User: The target is a type II toxin-antitoxin system RelE/ParE family toxin from Campylobacterales.

Target sequence: MAMSYNIAYEKKVIKFLKKLAKSAPREFVKIDIFLNESLATCENPCTLPNAKHLQGFNDNRYRWRLGDYRIIGIVKNDTFQVIQIIKVAKRDENTYKGL

Starting minibinder: SMTFDDLYQMLADFAKRTGIDLSFALVFVEDEKEEYEKAGIEEIDIEEVLAELEELAKGLPKEEREAFLAFLKEVAEEAKRRKANQ

Structure prediction before any mutation:
């Protein structure tokens, strides 16, 4: 039986992904595939090998590592299965880009 | 001395108390811990780590940024106290 999560994006994330699609299309494709094929169709996004729960929040907040990128989202599993992507950034040598 | 686990917990507690979104600060500390482990470095370079956290603060709205920067000064003072008590 196929599992399905709706992937919702905050405005800053949409802007970041649009810029990434132009500047680094191969990396964009990797992130796009992860979001729409791995996260959206998995049985439990919280137990993926690249997932970890983030402390310090009242919500169900996780980060996923994808190469040099960090994807942060809130997993909602009440009546409606949603992953709200709130941040995406690339780690470089000294700082994150995309904040 | 202050460890990455200490820093992570201080950041998480501050985020919980204030409602400030410190997601990338927590992820940065997590990533830095792994880099130190790969390099075999046991002692945190607290000044460098705090400087990176200050850079991350630029992504916050003004009032939240000011509160977070004030908190980072408290972390720096705590790190100095722990080093002085060795």

Model: Every structure and binding effect described here is predicted by computation, not measured.

User: The first mutant changes the binder with D21S and E35L. Loop residue D21 forms salt bridges with target R61 and K87, and E35, in helix 2, with target R91. Any predicted binding penalty?

Model: Yes, a large one. No reliable bound arrangement emerges, probably because neither replacement can pair with those positive charges. The starting design remains the running best.

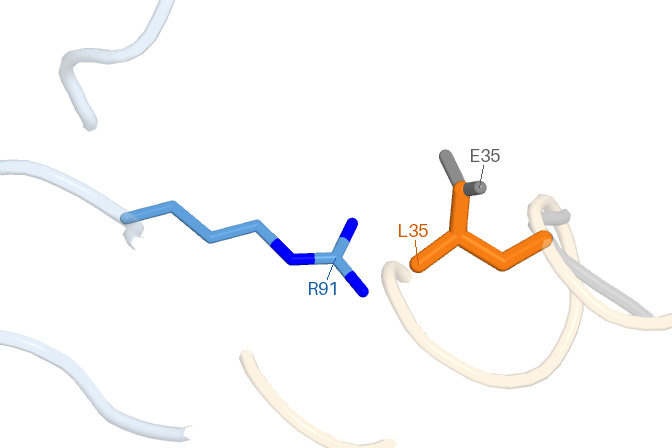
E35L near target R91, overlaid on the earlier pose, with the old side chain gray, the new one orange and target residues blue. The close-ups each come from a single predicted structure, whose polar contacts are dashed; the discussion ignores those that don't recur across predictions.

User: Next, D21V removes the same aspartate, and E32H replaces another helix 2 salt bridge partner of target R91. Does this compromise predicted binding relative to the running best?

Model: Yes, severely, leaving no dependable pose. Losing acids beside a basic surface is again the likely cause, though neither change is tested alone.

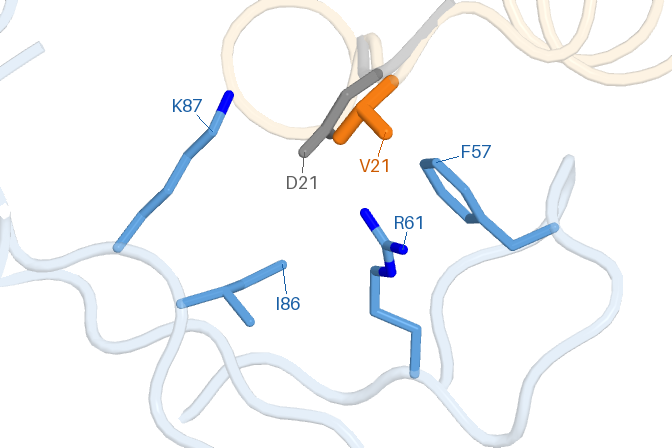
D21V near target R61 and K87, overlaid on the earlier pose.

User: Binder loop residue L22 grazes target F57, and E30, in helix 2, pairs with target K52 and R63. How do L22M and E30R look for binding?

Model: Very poor; predicted binding deteriorates sharply, and the binder's placement is uncertain. The charge reversal is the likelier culprit, since arginine would face other positive side chains.

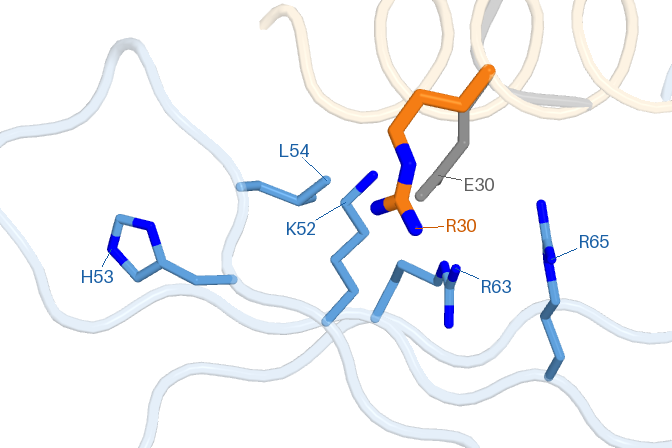
E30R near target K52, R63 and R65, overlaid on the earlier pose.

User: Binder S23, in helix 2, hydrogen-bonds to target R61 and touches I72, while E32 pairs with target R91. Any predicted penalty from S23Q with E32K?

Model: Yes, a clear one. Q23 keeps serine's contacts and reaches target F57 and the L99 backbone, but K32 has no lasting partner. The binder shifts, and its A12 and K16 lose target Q55 and G56. Glutamine's length or the reversed charge may displace it.

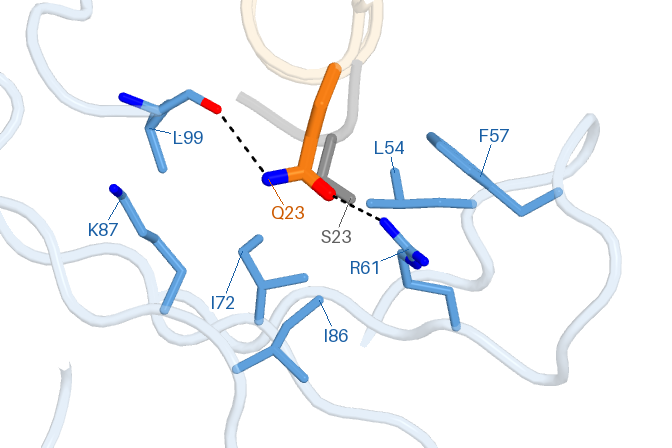
S23Q with target F57, R61, I72 and L99.

User: Binder E34, in helix 2, pairs with target R65, and L56, in helix 3, rests against target Y96 and L99. Do E34S and L56V compromise predicted binding?

Model: No, the mutant roughly matches the running best, which stays. S34 loses the salt bridge and V56 only brushes target Y96. Both original contacts may be dispensable, or new ones, such as binder Q9's hydrogen bond to target Q55, may compensate.

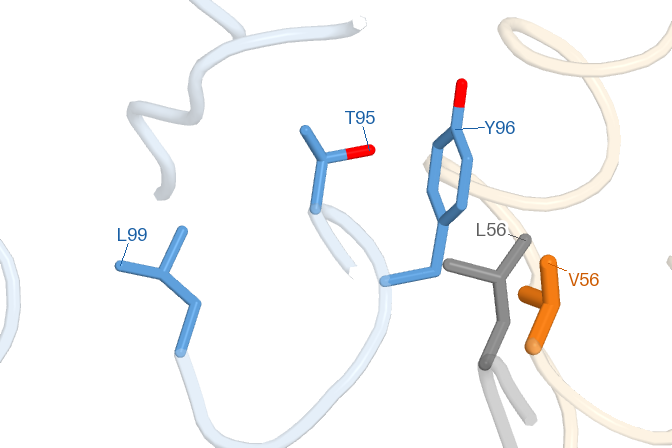
L56V with target T95, Y96 and L99.

User: Binder V27, in helix 2, nestles among target L54, R63, R70, I72 and Y96, and E34 pairs with target R65. How do V27M and E34W look?

Model: Very poor; predicted binding falls steeply, with no convincing pose. Methionine may overfill valine's enclosed site, while tryptophan adds bulk and removes a charge.

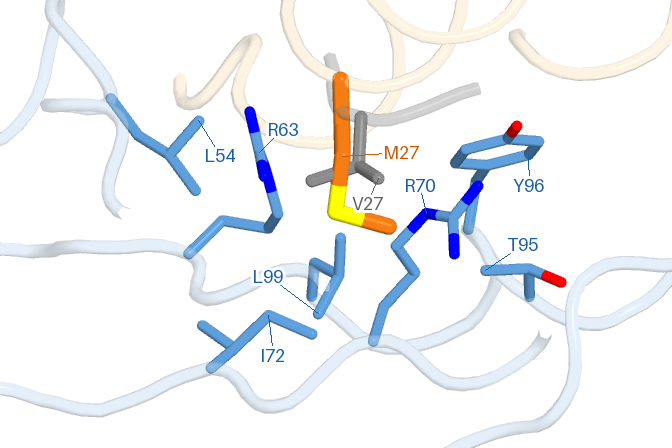
V27M with target L54, R63, R70 and I72.

User: Binder A39, in helix 2, has no regular target contact, and L56 lies against target Y96 and L99. Any predicted penalty from A39K with L56K?

Model: None; it's a bonus, and this mutant becomes the running best. K56 forms a salt bridge with target D92, and K39 skims Y96 and L99. Binder D31 loses target R91, but the new charge pair plausibly outweighs that, although the lysines' contributions cannot be separated.

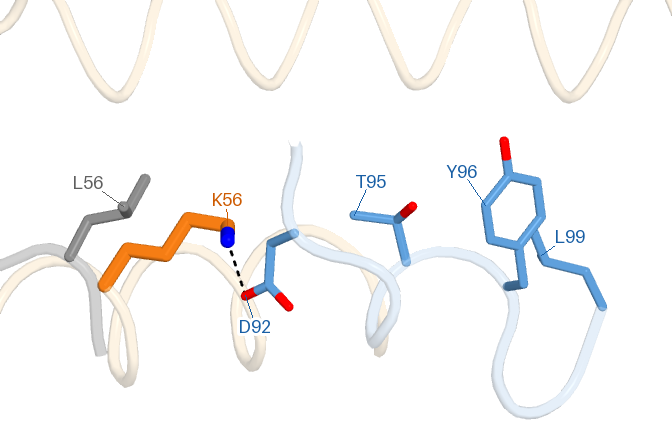
L56K with target D92, Y96 and L99.

User: On that design, A12 in helix 1 touches target Q55, and E34 still pairs with target R65. Do A12N and E34S compromise predicted binding?

Model: Yes, badly, and no trustworthy pose remains. E34S was tolerated in an earlier mutant, so suspicion falls on asparagine, whose polar group may fit poorly against the target loop.

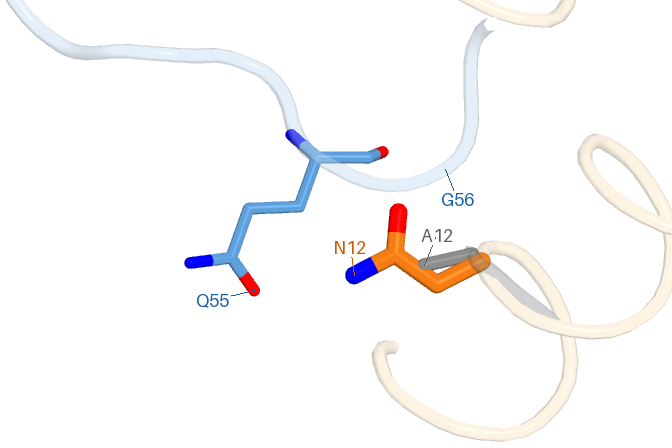
A12N with target Q55 and G56.

User: Binder A15, in helix 1, sits against target G56, and K39 skims target Y96 and L99. How do A15Y and K39M look?

Model: Very poor; modelled binding drops heavily, without a well-defined complex. A tyrosine ring may not fit so close to the target backbone, though losing the lysine could also matter.

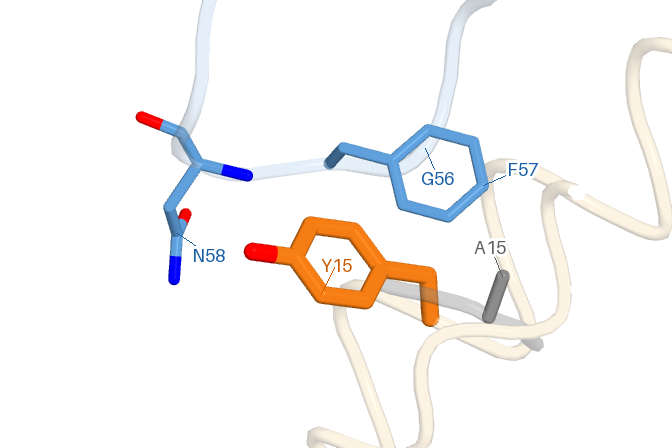
A15Y near target G56, F57 and N58, overlaid on the earlier pose.

User: Binder F24, in helix 2, now only grazes target K87, and E48, in helix 3, grazes target K97 and G98. Any predicted penalty from F24P with E48S?

Model: Yes, a clear one. P24 touches target K87, T95 and Y96, but S48 makes no lasting contact, the binder shifts, and its L26 loses target L54. Proline lacks a backbone amide hydrogen and may distort the start of the helix.

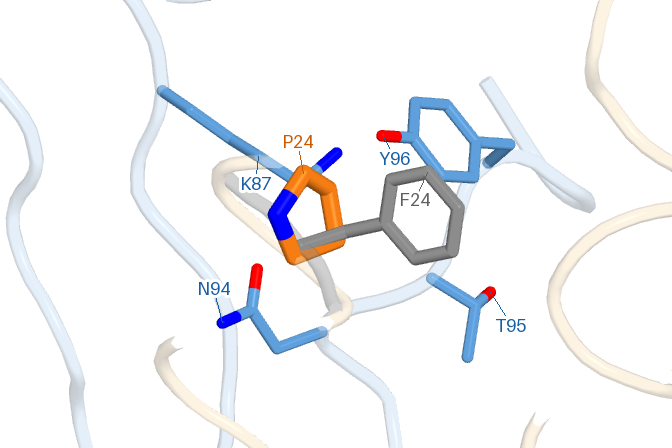
F24P with target K87, T95 and Y96.

User: Binder K39 lightly contacts target Y96 and L99, as E48 does target K97 and G98. Do K39R and E48L compromise predicted binding?

Model: No, it's about level, so the running best stays. R39 leans on target Y96, L48 brushes T95, and binder E32 and E35 reach target N94. Those gains may be offset by binder K16 losing target N58 and L26 losing target L54.

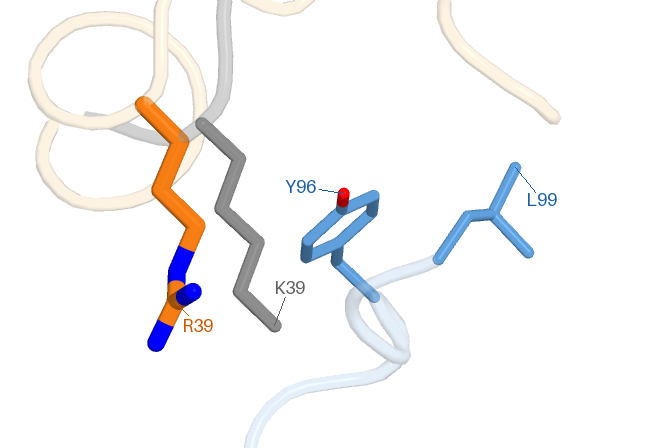
K39R with target Y96 and L99.

User: Binder A12 touches target Q55, and E35 pairs with target R91. How do A12D and E35A look?

Model: Very poor; predicted binding suffers greatly, and the pose is unresolved. Aspartate may be costly to shield from water here, much like asparagine, and alanine cannot keep the salt bridge.

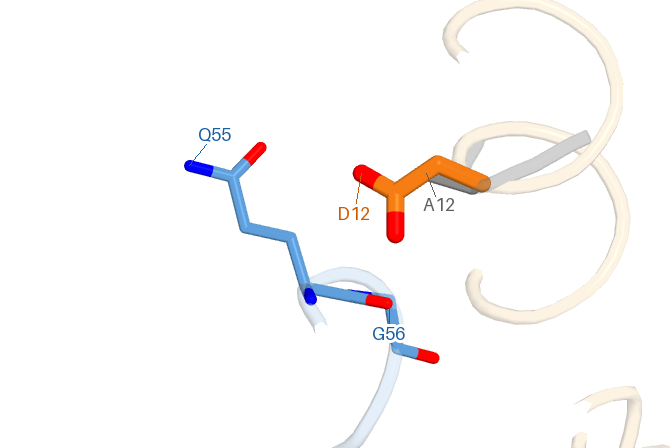
A12D with target Q55 and G56.

User: In binder helix 3, E48 grazes target K97 and G98, and E52 sits near the like-charged target D92. Any predicted penalty from E48A with E52H?

Model: None; it's a gain, making this the running best. H52 hydrogen-bonds to target D92 and fits against it and T95, while A48 just brushes T95. Binder F28 also reaches target D92, and E32 reaches target N94. Trading repulsion for a hydrogen bond probably helps, though A48 may contribute.

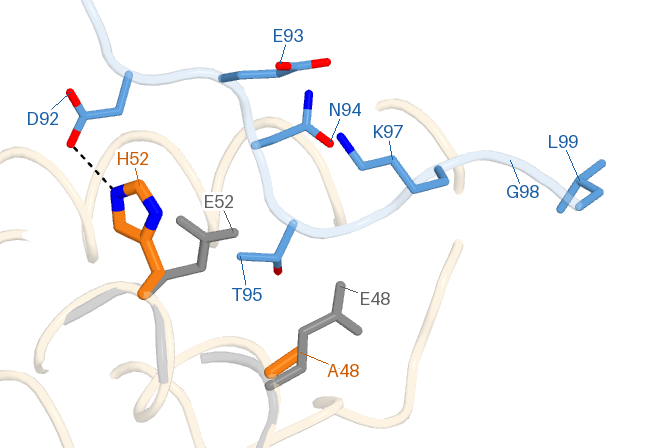
E52H and E48A with target D92, T95, K97 and G98.

User: Binder A12 still touches target Q55, while E32 now contacts target N94 and hydrogen-bonds to T95. Do A12L and E32D compromise predicted binding?

Model: No, the mutant roughly ties the running best and isn't kept. The binder shifts, with L12 against target G56 and F57 and D32 pairing with target R91. Binder Q9 and A15 lose their contacts, so this looks like an even exchange. Position 12 can apparently accept some nonpolar bulk.

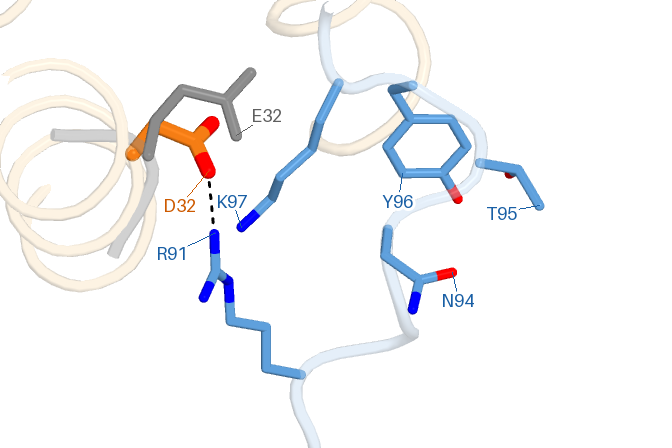
E32D with target R91, N94 and T95.

User: Binder K16, in helix 1, touches target G56 and shares a backbone hydrogen bond with it, and E30 pairs with target K52 and R63. How do K16Y and E30R look?

Model: Very poor; computed binding is far worse, with no credible pose. Both mutants containing E30R fare this way, which suggests charge repulsion and leaves tyrosine's effect unknown.

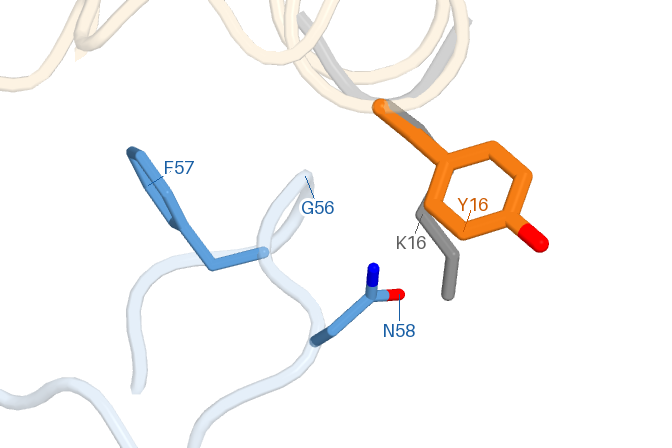
K16Y near target G56, F57 and N58, overlaid on the earlier pose.

User: In binder helix 3, E54 has no regular target contact, and K56 pairs with target D92. Any predicted penalty from E54R with K56R?

Model: None; it's a bonus, and this becomes the running best. R56 keeps the salt bridge to target D92 but approaches the like-charged K87, and R54 stays off the interface. The contacts don't explain the gain.

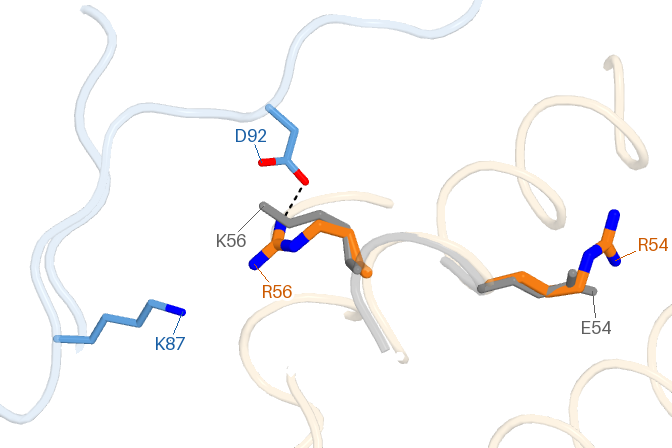
K56R and E54R with target K87 and D92.

User: Which design is best overall?

Model: That last mutant, which is predicted to bind far better than the start and has a confidently modelled interface. It carries A39K, E48A, E52H, E54R and L56R.

Final sequence: SMTFDDLYQMLADFAKRTGIDLSFALVFVEDEKEEYEKKGIEEIDIEAVLAHLRERAKGLPKEEREAFLAFLKEVAEEAKRRKANQ

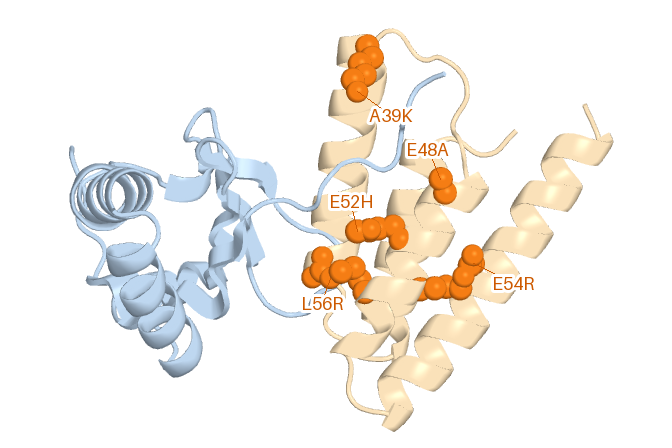
The final complex, with the target pale blue, the binder pale orange and side chains that differ from the start as orange spheres.

User: What does this target want from a binder?

Model: The predictions favor acids facing its basic strands: binder D21 against target R61, E30 against K52 and R63, and D31 against R65 and R70. Binder E34 also meets target R65 but seems more expendable. Between these charges, the modelled interface uses compact binder residues, with S23 bonding to target R61 and V27 beside target L54.

Target D92 calls for a hydrogen-bond donor such as histidine at binder position 52 and lysine or arginine at 56. Nearby, binder F28 rests on target D92 and T95, E32 and E35 meet target N94, and Y36 and I41 contact target Y96. Along target Q55 and G56, the predictions favor alanine or leucine at binder position 12 and alanine at 15, flanked by hydrogen bonds from Y8, Q9 and the K16 backbone.

They disfavor removing the binder's acids at 21 or 35, positive charge at 30 or 32, asparagine or aspartate at 12, bulk at 15 or 27, and proline at 24. Because every mutant combines two changes, each of these preferences is an inference.